# Designing a nanobody against endoribonuclease YbeY

The target was endoribonuclease YbeY from an unclassified Planctomycetota bacterium.

Target sequence: MRIEVSFDVPADLNAEEARRAAEAALAHGGRSDGQLAIIFVSDETLAGLHGRFLGDPSRTDVMAFDLSDEEGAEFEVYISVDRAREVSASRSVSLQRELALYLVHGTLHLCGHDDHDEDARASMRRAETTIMDSLGYPRDDAPHEYASE

Starting nanobody, numbered sequentially along the chain: QVQLVESGGGSVQAGGSLRLSCAASGQFFGLSHVGWFRQAPGKEREGVAALDTEKGPTYYADSVKGRFTVSLDNAKNTVYLQMNSLKPEDTALYYCAAWTVTGGTRLTDYLKVYWGQGTQVTVSA

The two are predicted to dock like this:
């Protein structure tokens, strides 16, 4: 998997750290082919995407796009730095750790995970925990709220 | 795979109307959203209108609301954009798009997107 990292806004997670987190998630999810772009953006940018594609311009943490066709696999993950900054501050974890979690979460969606029911959500949280442990990030024992559950 | 083919573009005078069509072939089943985007010369592509295939229209750009209507004919697998009271600033290349949403939560969304090749709309003063 070819991984490209870009920053529309500054983030505490650098390109090497982001690439390592993406690789760990892809290895866990069994994906090896194609291209993945990781894009760190503002809330404003991500809310605009959410409004245009889902009719809801409210805030979101991560959007993952599958742009694959018959030519090959192509993926994009957009991550809100603003949202990660707010959540990390409220939970007393580093911004770096929270950004890595969002990246892992979005990449797991591209690997076929989802979180729309209780069993799928539990499976995804276990995968996240395994991957974040392997990267050496501290655990956050409080439940993480990605969406209104 | 889904293929999207736009038609109905062309030239019209300001105040006129056009109806764009987007025919979908392949597995149209399971697409949760369809919509129209446009790109004017020197500008970024912008969303025009979108529709949830079960709930109906979900989005209109402020610049087109009241003038444009998106609709879906499920029997024909065809999305329409009715454009009334056209203005020169509506001149653009118009793209049909369709997408599915998996994971469906407001905090995290996974989308598979299919694009058409576009159809030109030109509105003269």
């Amino acid at each position: 998997m070819r991984i490209e990292v870009s920053f529309d806004v500054p983030a505490d997670l650098n390109a090497e750290e982001a690439r390592r987190a993406a690789e760990a998630a892809l290895a866990h999810g069994g994906r090896s082919d194609g291209q993945l772009a990781i894009i760190f953006v503002s809330d404003e940018t991500l809310a605009g995407l959410h409004g245009r594609f889902l009719g809801d311009p409210s805030r979101t943490d991560v959007m993952a796009f599958d742009l694959s066709d018959e030519e090959g696999a192509e993926f994009e993950v957009y991550i809100s730095v603003d949202r990660a900054r707010e959540v990390s501050a409220s939970r007393s974890v580093s911004l770096q750790r929270e950004l890595a979690l969002y990246l892992v979460h979005g990449t797991l969606h591209l690997c076929g995970h989802d979180d729309h029911d209780e069993d799928a959500r539990a499976s995804m949280r276990r995968a996240e925990t395994t991957i974040m442990d392997s990267l050496g990030y501290p655990r956050d024992d409080a439940p993480h709220e990605y969406a209104s559950e | 795979q889904v293929q999207l083919v736009e038609s109905g573009g062309g030239s019209v005078q300001a105040g006129g109307s056009l109806r764009l069509s987007c025919a979908a072939s392949g597995q149209f089943f399971g697409l949760s959203h369809v919509g129209w985007f446009r790109q004017a010369p020197g500008k970024e592509r912008e969303g025009v209108a979108a529709l949830d295939t079960e709930k109906g229209p979900t989005y209109y750009a402020d610049s087109v609301k009241g003038r444009f209507t998106v609709s879906l004919d499920n029997a024909k697998n065809t999305v329409y954009l009715q454009m009334n009271s056209l203005k020169p600033e509506d001149t653009a290349l118009y793209y049909c798009a369709a997408w599915t949403v998996t994971g469906g939560t407001r905090l995290t969304d996974y989308l598979k997107v299919y694009w058409g090749q576009g159809t030109q709309v030109t509105v003269s003063a």

Nothing here was measured: all structures and binding effects are computational predictions.

## Design 1: L111Y

Following L111Y in CDR3, the complex was predicted to be less stable. Leucine had packed against target F53 and F65, while its backbone hydrogen-bonded with target A64 and D66. Tyrosine gave no reliable pose, perhaps because its ring was too bulky. The starting nanobody remained the template.

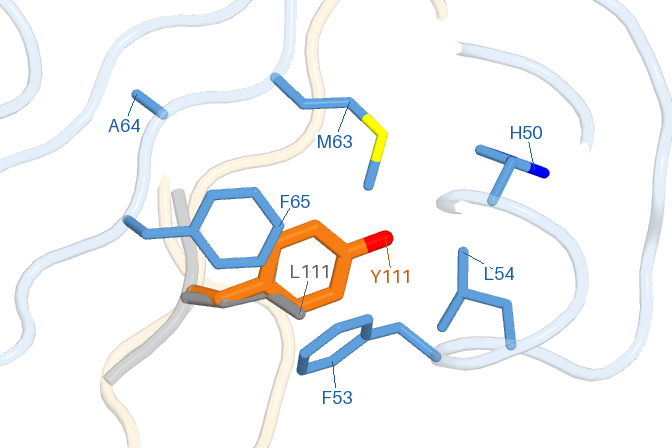
L111Y near target F53 and F65, with the old side chain gray, the new one orange and target residues blue. Each close-up shows one of several predicted models, with close polar atoms joined by dashes; a bond that most other predictions lack is treated as absent in the text.

## Design 2: Y59Q

Incorporating Y59Q in CDR2 reduced predicted affinity, so tyrosine stayed. It had only grazed target G51 and R52, yet with glutamine the complex could not be modelled confidently. Such faint contacts did not explain the loss.

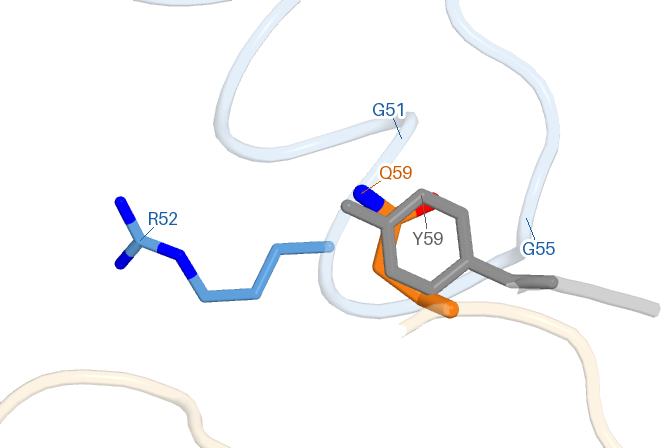
Y59Q beside target G51, R52 and G55.

## Design 3: L111V

Engineered into the template, L111V roughly preserved predicted binding and was not adopted. Valine kept the backbone bonds and the packing on target F65, but lost target F53. New contacts elsewhere, including a salt bridge from binder R45 to target D69, may have compensated. A smaller branched hydrophobe seemed adequate here.

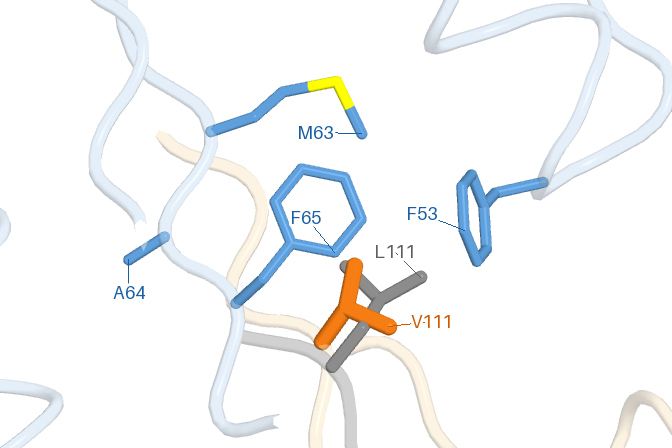
L111V with target F53, M63, A64 and F65.

## Design 4: L111G

With L111G, the modelled complex was far less stable, and leucine was retained. No dependable pose emerged. Glycine offers no side chain to target F53 and F65, and its flexibility probably also made backbone pairing more costly.

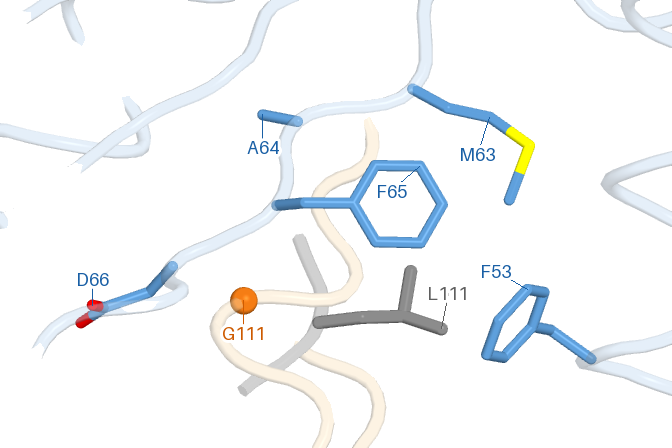
L111G near target F53 and F65, with the variant laid onto the earlier design's pose.

## Design 5: L111A

Introducing L111A lowered the expected affinity, leaving the template unchanged. The pose was again uncertain. A methyl group was presumably too short to replace leucine against the target's phenylalanines, suggesting that this position needed at least the bulk of valine.

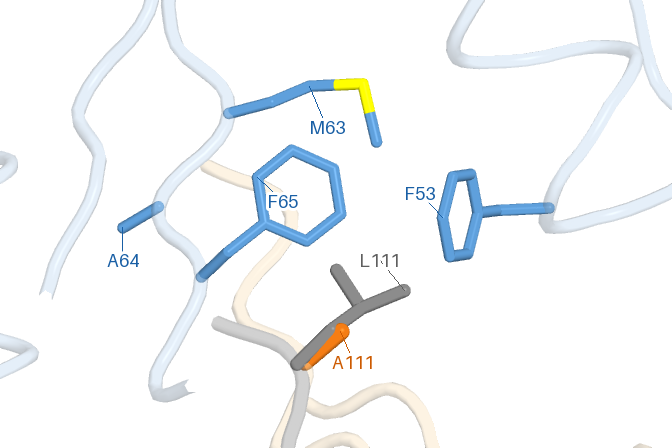
L111A with target F53, M63, A64 and F65.

## Design 6: L107H

Placed in CDR3, L107H greatly tightened predicted binding, and this design became the template. Leucine had engaged target T60, D61 and V62 through its backbone. Histidine kept the bonds to T60 and D61, lost the one to V62, and added packing on D61. A polar ring plausibly suited this acidic loop better than leucine did, although the modest shift in contacts hardly accounted for so large a gain.

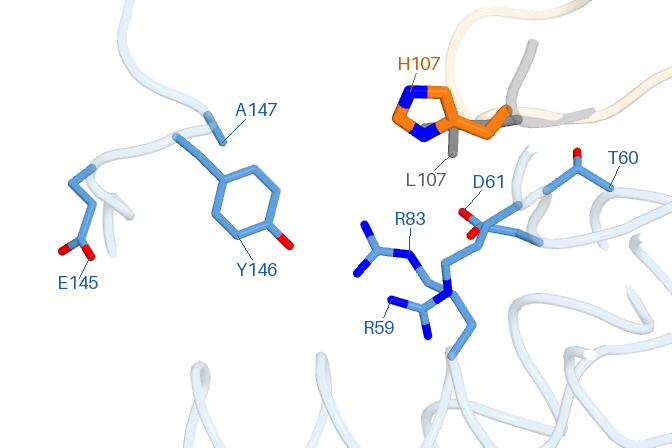
L107H among target residues including T60, D61 and Y146.

## Design 7: T102I

After T102I in CDR3, the computed complex was more stable, so the change joined L107H in the template. Threonine had brushed target H116, whereas isoleucine made no lasting contact. Elsewhere, binder D109 gained packing on target M63, while hydrogen bonds from binder G103 to target H116 and from binder Y110 to target D66 disappeared. The benefit may have come indirectly, through the shape of the loop.

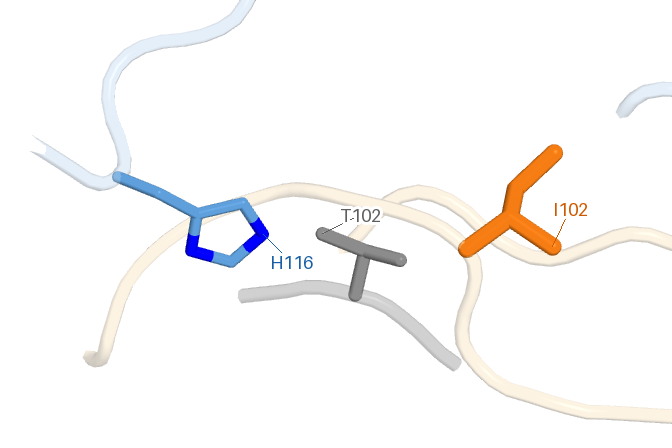
T102I near target H116.

## Design 8: G104R

Adding G104R in CDR3 left predicted affinity about the same, and it was not kept. Glycine had lightly touched target H109, D115 and H116. Arginine merely skimmed target L54, D115 and H116, forming no salt bridge. Gains nearby, including a hydrogen bond from binder H107 to target D61, may have offset the lost packing of binder T108 on target Y146.

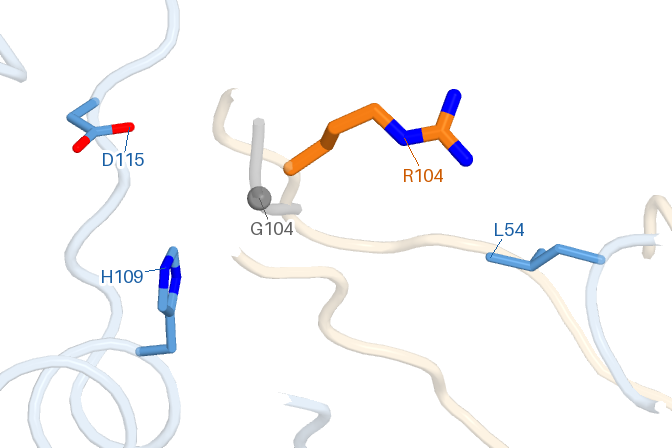
G104R with target L54, H109 and D115.

## Design 9: G103P

Built into the template's CDR3, G103P loosened predicted binding and was dropped. Proline, like glycine, made only glancing contact with target H116. Binder Y110 regained its hydrogen bond to target D66, but binder T108 left target Y146. Proline restricts the backbone, so it may have excluded a loop shape that glycine allowed.

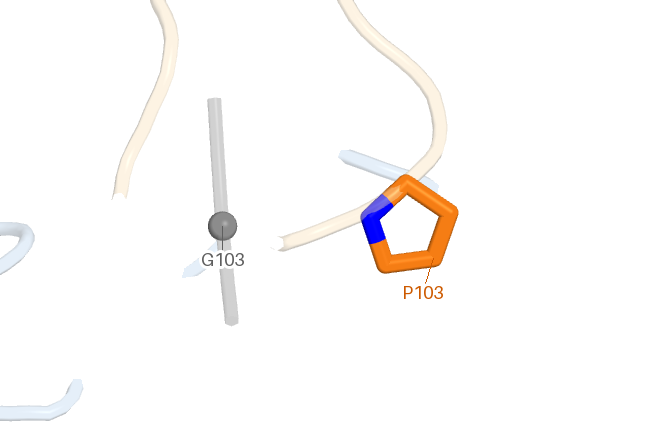
G103P with the old binder laid onto the new pose, and no target residue close enough to draw.

## Design 10: H33Y

Following H33Y in CDR1, the modelled complex was about equally stable, so histidine stayed. In this template it lay at the fringe of target F53 and L54, while tyrosine packed against L54. The larger ring fitted the hydrophobic surface, but closer contact brought no evident advantage.

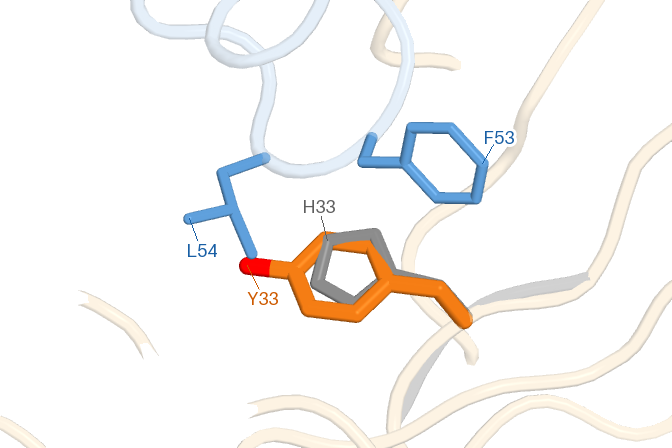
H33Y beside target F53 and L54.

## Design 11: R106S

Incorporating R106S in CDR3 scarcely altered the expected affinity, and arginine was retained. It had packed on target E149 and formed a salt bridge with it, whereas serine hardly reached that residue. A charge pair at the target's chain end may have contributed little because such ends tend to be mobile and well hydrated.

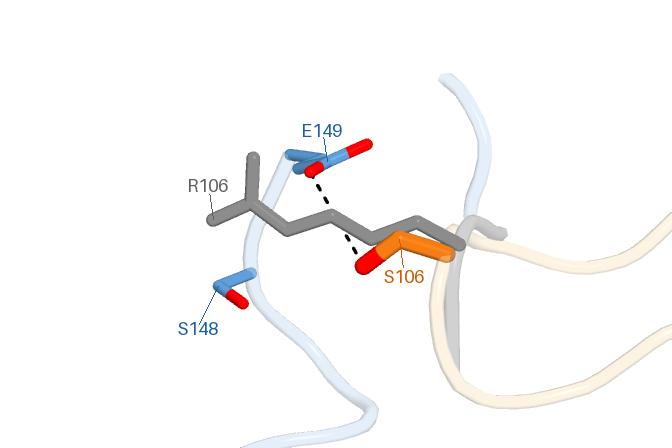
R106S near target S148 and E149.

## Design 12: G104F

Engineered into the template, G104F greatly loosened predicted binding and was rejected. Where glycine had only brushed the target, phenylalanine packed on target H116 and bonded to it through its backbone. Binder T108 lost target Y146, but that had also happened with the tolerated G104R. The contacts therefore left the result unexplained; perhaps these polar surroundings accepted a flexible, charged side chain more readily than a rigid hydrophobic ring.

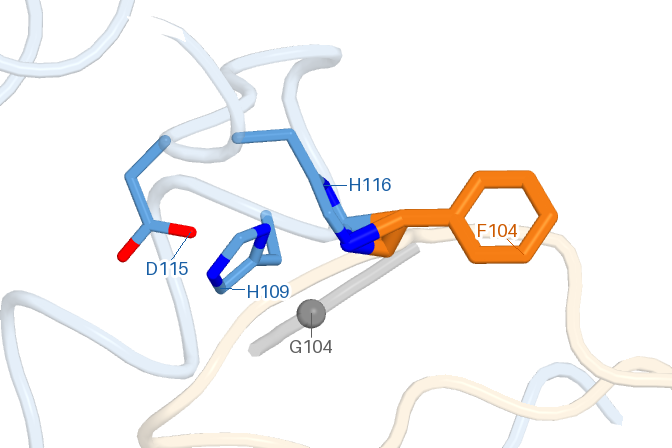
G104F with target H109, D115 and H116.

## Design 13: L111Y

With L111Y, now alongside L107H and T102I, the predicted complex was far less stable, and leucine stayed. Its packing on target F53 and F65 and its backbone pairing again gave way to an uncertain pose. The changes elsewhere in CDR3 had apparently made no room for tyrosine.

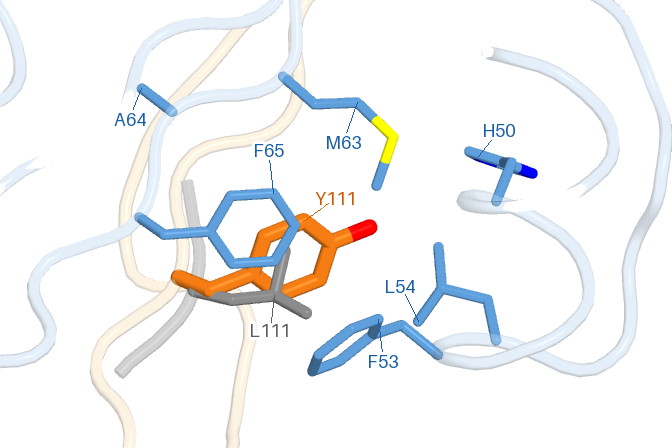
L111Y among target residues including F53, L54 and F65.

## Design 14: G103R

Introducing G103R reduced computed affinity, so the template stood. Arginine added a faint touch on target H50 to glycine's on target H116. Binder T105 and Y110 gained hydrogen bonds to target D115 and D66, respectively. However, binder H107 and T108 lost target Y146, and binder D109 lost target M63. Together with G103P, this suggested that the loop relied on glycine's backbone freedom here.

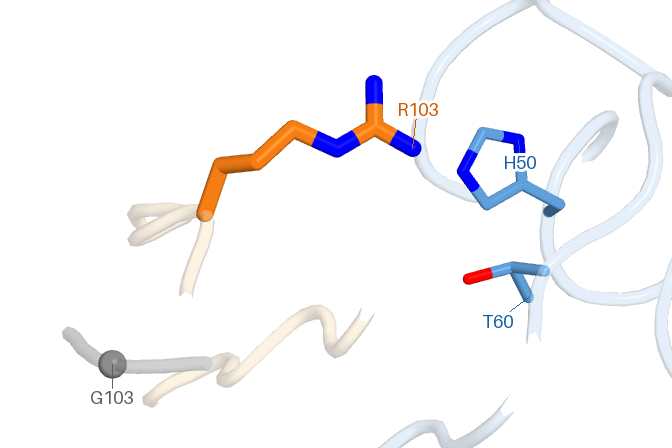
G103R near target H50 and T60, with the old binder laid onto the new pose.

## Design 15: T108E

Placed in CDR3, T108E weakened predicted binding and was discarded. Threonine had packed on target V62, H105 and Y146. Glutamate kept the first two and gained hydrogen bonds to target H105 and T60, but lost Y146 and brought its negative charge close to target D115. Binder Y110 also lost packing on target D66 and L110. Repulsion and disturbed packing probably outweighed the new bonds.

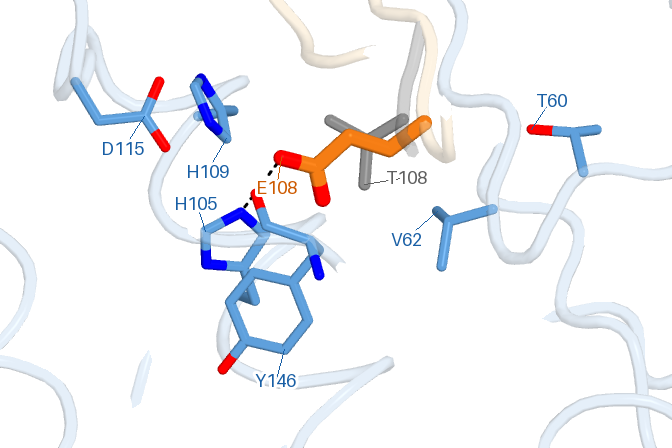
T108E among target residues including V62, H105, D115 and Y146.

## Design 16: K112I

After K112I in CDR3, the modelled complex was far less stable, so lysine remained. It had packed on target D66, formed a salt bridge with it and hydrogen-bonded to the backbone of target S68. Isoleucine held no persistent contact, and binder T108 lost target Y146. Unlike the charge at binder R106, this one appeared important, perhaps because it secured the backbone pairing beside it.

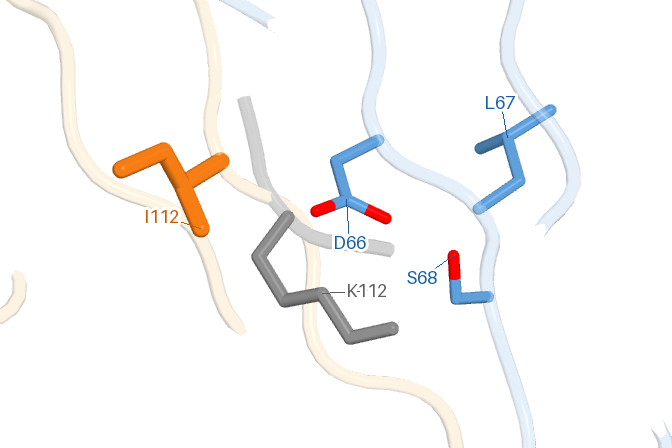
K112I with target D66, L67 and S68.

## Design 17: Y59E

Adding Y59E sharply reduced predicted affinity, and tyrosine was kept. In this template both side chains packed on target R52, so the contacts did not explain the drop, and glutamate formed no salt bridge despite its opposite charge. Since glutamine had also fared worse, the aromatic ring may have mattered, either against the arginine or in supporting CDR2.

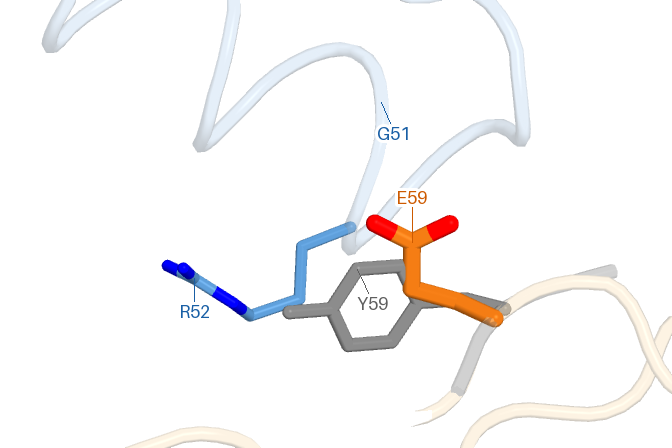
Y59E beside target G51 and R52.

## The final design

Design 7, carrying L107H and T102I, was the best overall. It had a confidently modelled interface and was predicted to bind far better than the starting nanobody.

Final sequence: QVQLVESGGGSVQAGGSLRLSCAASGQFFGLSHVGWFRQAPGKEREGVAALDTEKGPTYYADSVKGRFTVSLDNAKNTVYLQMNSLKPEDTALYYCAAWTVIGGTRHTDYLKVYWGQGTQVTVSA

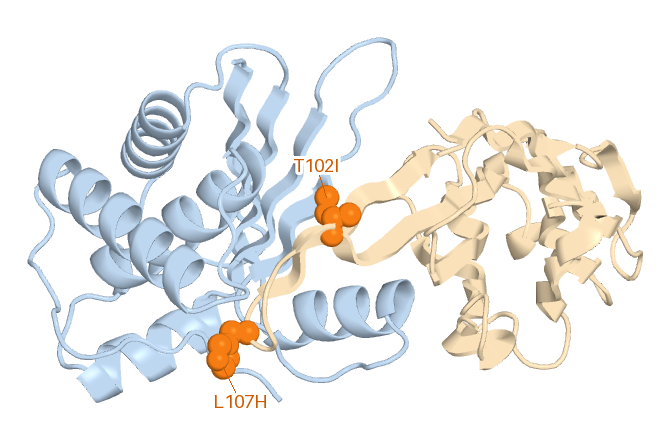
The whole final complex, with the target pale blue, the binder pale orange and the changed side chains T102I and L107H as orange spheres.

## What the predictions favored

The predictions favored a CDR3 whose residues 107 to 113 ran along target T60 to D66, joined by backbone hydrogen bonds. Binder position 111 needed a medium, branched hydrophobe, leucine or valine, facing target F53 and F65. Position 112 favored lysine against target D66, position 107 histidine near target D61, and position 108 neutral threonine against target V62 and H105. Tyrosine was preferred at 59, glycine at 103 and isoleucine at 102, for less certain reasons.

Binder F37, W99, V101 and V113 covered hydrophobic surface around target F53 and L54, binder D109 bonded to target H50, and binder Y110 packed on target H109 and L110, though none of these was varied. Binder positions 33 and 106 tolerated the changes tried.

The changes to avoid were tyrosine or a very small residue at binder position 111, phenylalanine at 104, proline or arginine at 103, glutamine or glutamate at 59, negative charge at 108, and loss of the lysine at 112.